Engineer: The target is a helix-turn-helix domain-containing protein, with this sequence: MPALVTAQDAAHYTGRPVGTIWRWASEGRITRYGTGRNVRYDVMEMTPRTFDEWTGEVVPGEPPPLPERAPRAA

The starting nanobody is: QLQLVESGGGLVQPGGSLRLSCEASGFIVSNYLMAWYRQAPGKQRELVAFILVFGLTYYADSVKGRFTISRDNAKNTVYLQMNSLRPEDTAIYYCAKVITGFGRKAYHYWGKGTPVTVSS

Backbone model:
């Protein structure tokens, strides 16, 4: 069940720049839904930012993994 | 130990309002994506609204402008204010804690649900 948001909302959710959200989509790390100005991203595929209680800093969410390529018979 | 208890459902006339509450124990709601879902008889459970750690909200198109999700961190409670209710809003409403970051998979911890009936 996806939770579809704008790139700006995904950037806020992860603590990453919006350009990073676009790059993740272009790399296939996250799914792009829709086209044009209606493009949305599923935050269920992403790790939210967290707070490091030792440093007092916001820690950005880790990048989602690159998509796996099925191994060919080797 | 981890528990979500929904309340505030009931019978209401079209055009009326209800406020649903989801009280959490065993975790801090402000640290997670919290969501309301609903399931009408014979239909799949569908997302209604969510609220993120930093307060960003999302609404399904069918409820935009009528429903408001909110959070009271001091009470560890998530709310769904439902206004201008319609018969098609009739469903069991479920609170969920959503855990993401497992590749493209998410995990939901569901409450038991609170029924809402919108009828004359």

Analyst: Every structure and binding outcome here is computed rather than measured.

Engineer: Numbering sequentially along each chain, rate the binder's CDR2 mutation F50L as positive, negative or null for affinity.

Analyst: The starting design has no reliable pose, so Phe50 has no contacts to go by. The prediction is null, most likely. The mutant cannot be placed reliably either, and the parent sequence stays.

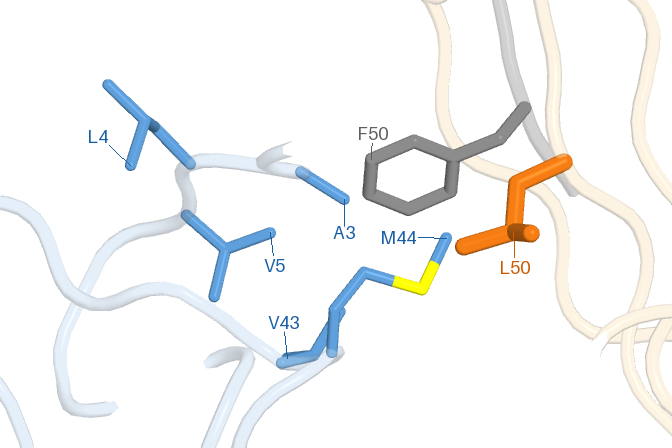
F50L is shown near target Ala3, Val5 and Val43, with the old side chain gray, the new one orange and target residues blue. These views use one predicted model apiece and draw its polar contacts as dashes; the description keeps to bonds found in a majority of the models.

Engineer: Should Y58S+H108F, in CDR2 and CDR3, be considered a gain-of-binding mutant?

Analyst: Neither Tyr58 nor His108 has dependable contacts beforehand. Yes, it is predicted to gain binding, and it becomes the parent sequence. A pose emerges with Phe108 against target Met44 and Ser58 grazing target Leu4. Less bulk at 58 or a more hydrophobic ring at 108 could help, but this pair cannot separate the two.

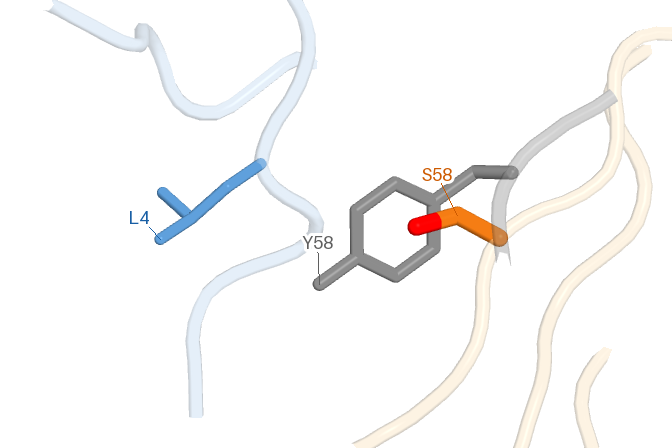
Y58S is shown beside target Leu4.

Engineer: Does F50W+T100R lose affinity for the target?

Analyst: Phe50 rests on target Ala3 and Val5. Thr100, in CDR3, touches target Met44 and hydrogen-bonds to Tyr13 and the Met46 backbone. Yes, predicted affinity is lost, so the parent sequence stays. The pose becomes uncertain, and either larger side chain might be crowding its site.

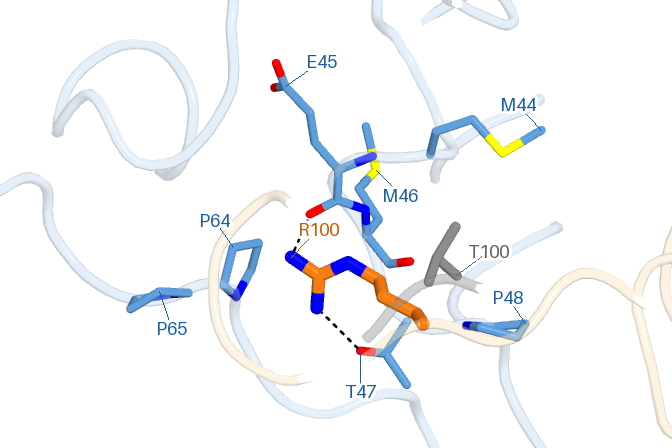
T100R is shown with target Met44, Met46, Thr47 and Pro48.

Engineer: How would you rate G103R for affinity?

Analyst: Gly103, in CDR3, only brushes target Glu45 and Pro65. Positive, by prediction, and Arg103 joins the parent sequence. It makes just a glancing contact with Pro65, so the contacts do not explain the gain.

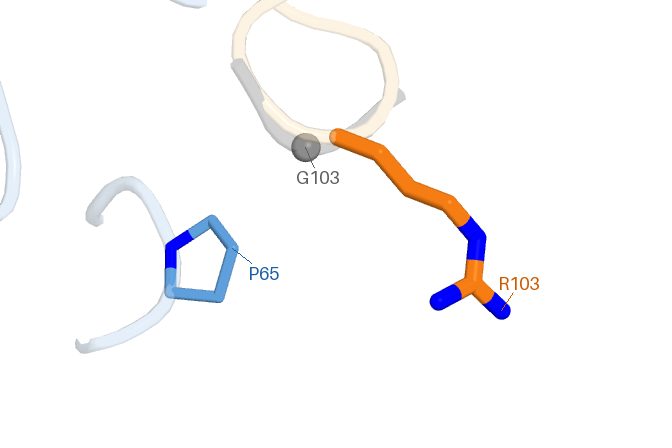
G103R is shown beside target Pro65.

Engineer: Does L52F+F108Y count as a gain of binding?

Analyst: Leu52, in CDR2, lies against target Tyr13, and Phe108 against target Met44. No, it loses modelled binding, and neither mutation is kept. Phe52 reaches target Val5, Tyr13 and Val43, while Tyr108 keeps Met44 and hydrogen-bonds to the target's Met1 backbone. However, binder Phe50 loses Val5. The new ring at 52 may compete with it, though neither mutation is isolated.

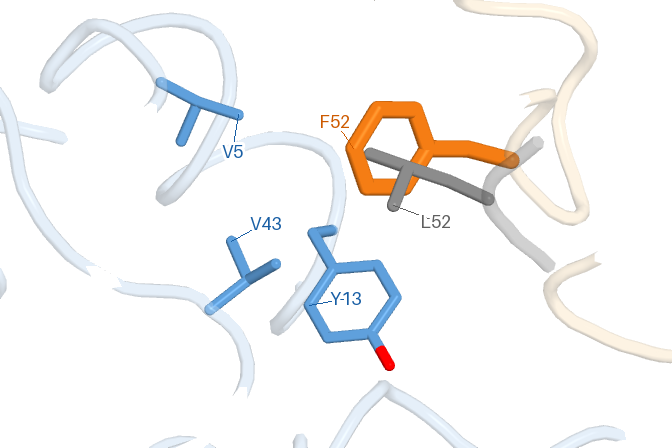
L52F is shown with target Val5, Tyr13 and Val43.

Engineer: Is affinity lost with T100H?

Analyst: Thr100 now sits against target Val43 and Met44, still hydrogen-bonded to Tyr13 and the Met46 backbone. Yes, the predicted loss is large, and Thr100 stays. No trustworthy pose remains. Histidine can form hydrogen bonds, but its ring probably cannot fit where threonine's hydroxyl does.

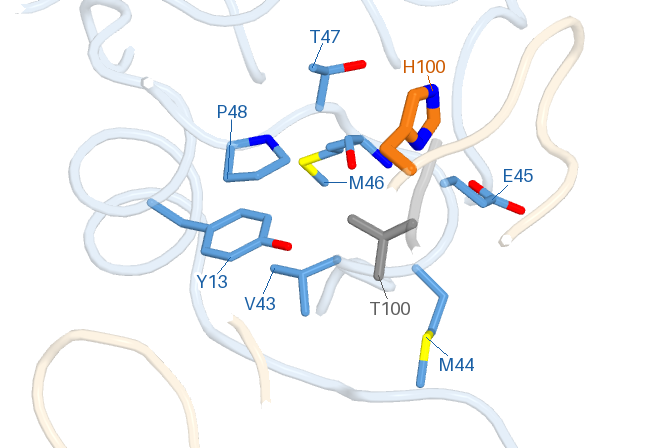
T100H is shown among target Tyr13, Val43, Met44 and Met46.

Engineer: Rate L56G+T100I: positive, negative or null?

Analyst: Leu56, in CDR2, leans on target Asp9, and Thr100 bridges target Tyr13 and the Met46 backbone. Strongly negative, the prediction says, so both mutations are dropped. The binder has no settled placement. Isoleucine keeps threonine's branching without its hydroxyl, while glycine removes a side chain and may loosen the loop. Either could be responsible.

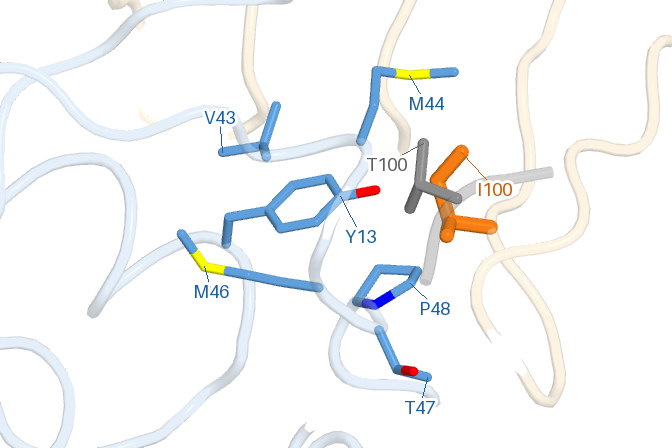
T100I is shown with target Tyr13, Val43, Met44 and Met46.

Engineer: Should L56F be considered a gain-of-binding mutant?

Analyst: Leu56's partner is still target Asp9. No, computed binding falls, and leucine stays. Phe56 also touches Asp9, and binder Leu33 picks up target Tyr13, so the contacts leave the loss unexplained.

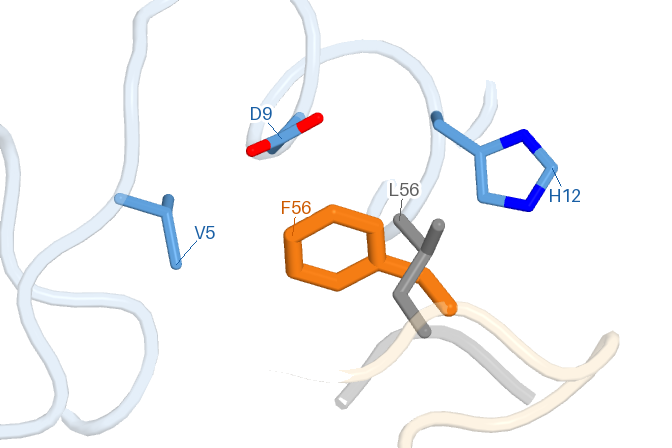
L56F is shown near target Val5, Asp9 and His12.

Engineer: Does R104L lose affinity?

Analyst: Arg104, in CDR3, lies along target Arg29 and Pro65 and hydrogen-bonds to the Arg29 backbone. Yes, affinity is expected to drop, so arginine remains. Leu104 touches target Glu45 and Pro65 but loses the hydrogen bond. A long, positively charged donor probably suits this spot beside an acidic residue better than a hydrocarbon does.

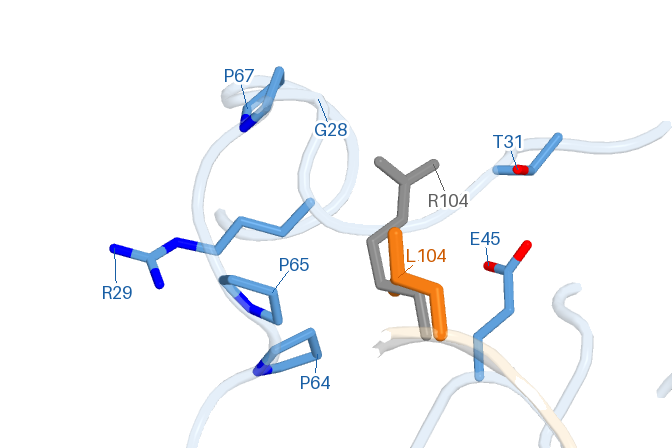
R104L is shown with target Arg29, Glu45 and Pro65.

Engineer: Is T100E positive, negative or null for affinity?

Analyst: Thr100 nestles against target Val43 and Met44 while bonding to Tyr13 and the Met46 backbone. Sharply negative in the prediction, and the parent sequence is unchanged. There is no convincing pose. Glutamate is probably too long, and burying its charge would be costly.

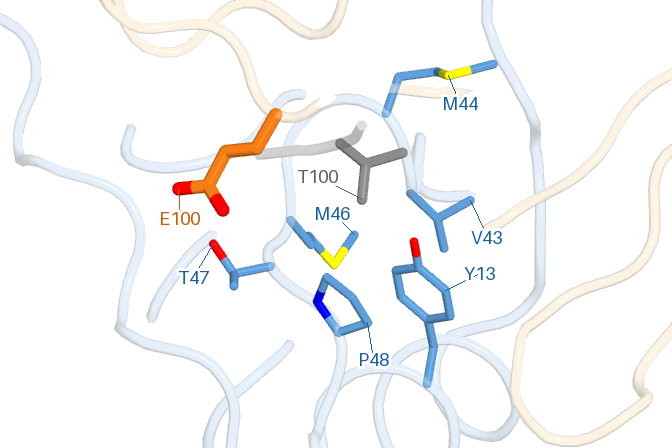
T100E, laid onto the parent sequence's pose, is shown with target Tyr13, Val43, Met44 and Met46.

Engineer: Is V53D a gain-of-binding mutant?

Analyst: Val53, in CDR2, scarcely reaches target Tyr13. Yes, the predicted gain is large, and this becomes the parent sequence. Asp53 forms a salt bridge with target Arg49. The likely benefit is that an underused hydrophobic side chain gives way to a charge with a partner in reach.

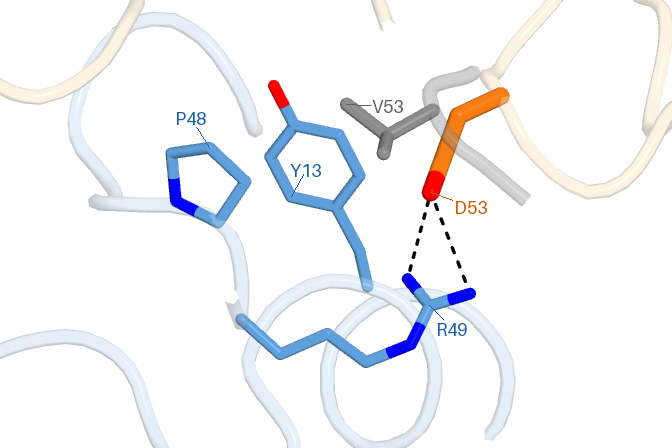
V53D is shown with target Tyr13, Pro48 and Arg49.

Engineer: Does F50M lose affinity for the target?

Analyst: Phe50 covers target Ala3 and Val5. Yes, modelled affinity falls steeply, so Phe50 is retained. Met50 holds only Ala3. Binder Leu56 picks up Val5, while Phe108 comes off target Met44. A flexible chain seems a poor substitute for the broad ring in this pose. F50L was neutral, but in a design with no clear pose to lose.

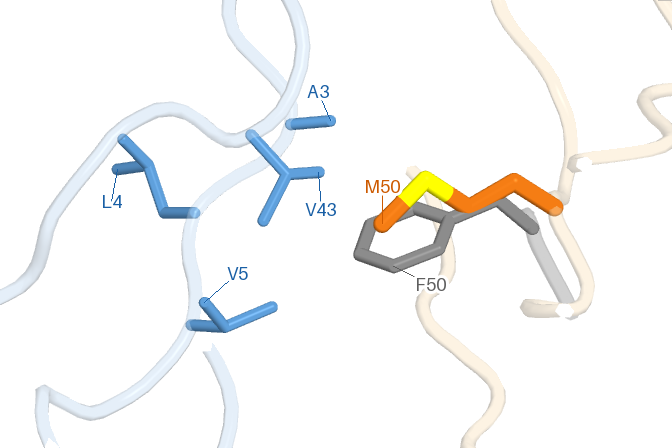
F50M is shown with target Ala3, Leu4, Val5 and Val43.

Engineer: Rate F108H for affinity.

Analyst: Phe108 rests on target Met44. Null, most likely, as computed, and the parent sequence keeps Phe108. His108 only skims Met44, while binder Thr100 adds a hydrogen bond to the target's Val43 backbone. Phenylalanine thus looks dispensable here. That hints that Y58S mattered in the earlier pair, although the background has since changed.

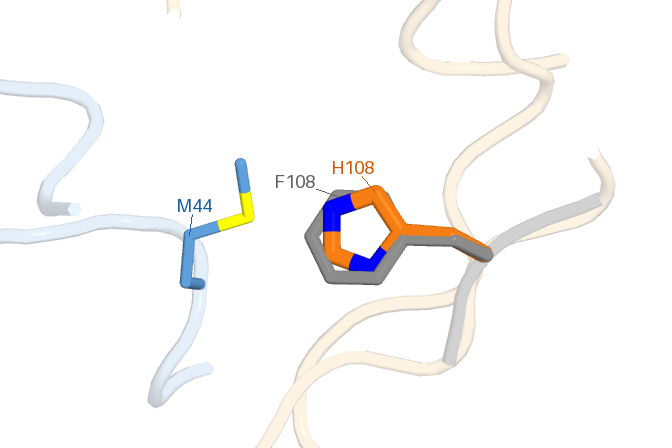
F108H is shown beside target Met44.

Engineer: Should V98I+T100R be considered a gain of binding?

Analyst: Val98 and Thr100, both in CDR3, meet target Met44, and Thr100 also holds Tyr13, Val43 and Met46. No, it is predicted to lose a great deal, and neither is kept. The binder shifts, putting Ile98 on target Pro48 and Arg100 on Thr47. New contacts appear, including binder Asn31 with target Phe51, but Phe50 loses target Val5, Phe54 loses target Tyr13, and Gly101 loses its backbone hydrogen bond to target Met44. Arginine's bulk is a plausible cause, given the other mutants at 100, but V98I may contribute.

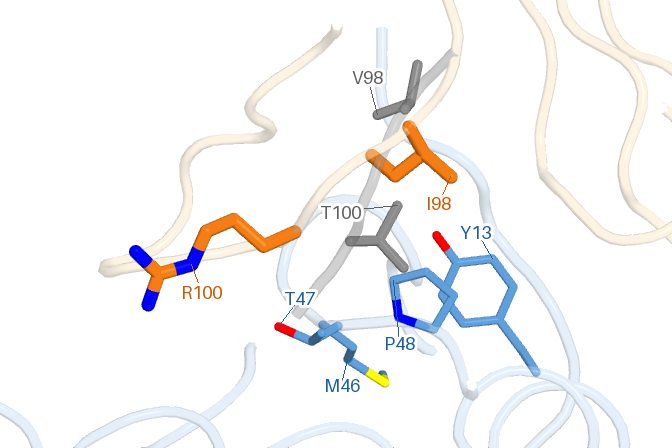
V98I+T100R is shown with target Tyr13, Met46, Thr47 and Pro48, with the old binder laid onto the new pose.

Engineer: Is affinity lost with A106Q?

Analyst: Ala106, in CDR3, sets its methyl against target Met44. Yes, the computed loss is large, so alanine stays. Gln106 hardly touches Met44, and the pose moves. Binder Leu52 and Phe54 both leave target Tyr13, and Phe50 trades target Val5 for Met1. There is probably too little room for a longer, polar side chain.

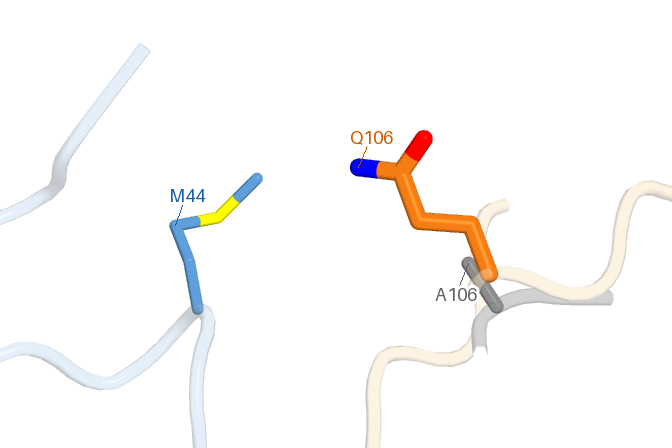
A106Q is shown beside target Met44, with the old binder laid onto the new pose.

Engineer: Would you rate L52W positive, negative or null?

Analyst: Leu52 presses on target Tyr13. Strongly negative for predicted affinity, and leucine stays. The mutant has no dependable pose. The indole is probably too large, which would also fit the loss in the pair containing L52F.

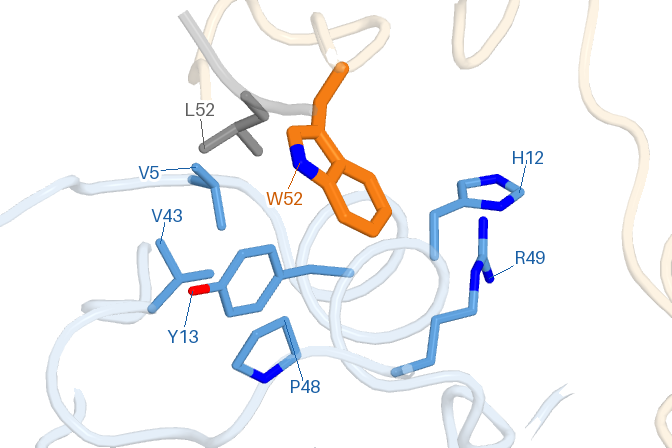
L52W is shown with target Val5, His12, Tyr13 and Val43.

Engineer: Which design ranks best overall?

Analyst: The one carrying V53D+Y58S+G103R+H108F. Its predicted binding is far better than the start's, and its interface is modelled with confidence. Its sequence is: QLQLVESGGGLVQPGGSLRLSCEASGFIVSNYLMAWYRQAPGKQRELVAFILDFGLTSYADSVKGRFTISRDNAKNTVYLQMNSLRPEDTAIYYCAKVITGFRRKAYFYWGKGTPVTVSS

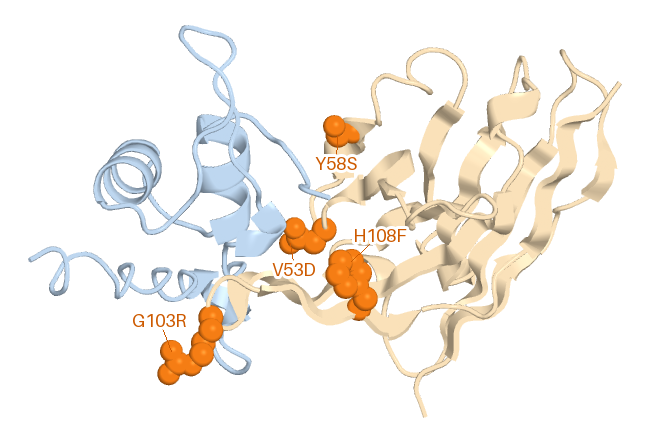
The whole final complex is shown with the target pale blue, the binder pale orange and the side chains that differ from the start as orange spheres.

Engineer: What does this target want from a binder?

Analyst: The predictions favor a CDR3 fitted closely around target Met44. Position 100 wants threonine, which is small and hydrogen-bonds to target Tyr13 and the Met46 backbone. Beside it, Gly101 bonds through its backbone to target Met44, Met46 and Thr47. Val98, a small Ala106 and Phe108 surround Met44, though histidine serves about as well at 108. Arginine is favored at 104, where in the final design it bonds to the target's Arg29 backbone and pairs with Glu45, and at 103, for unclear reasons.

In CDR2, they favor aspartate at 53 facing target Arg49, phenylalanine at 50 over target Ala3 and Val5, and leucines at 52 and 56 against target Tyr13 and Asp9. Phe54 adds packing on target His12 and Tyr13, as framework Leu47 does on Met1 and Ala3, though neither is varied here.

They disfavor replacing Thr100, adding bulk at 52, 56 or 106, methionine at 50 and leucine at 104. Extra contacts alone are a poor guide, since several mutants gain some and still lose predicted binding.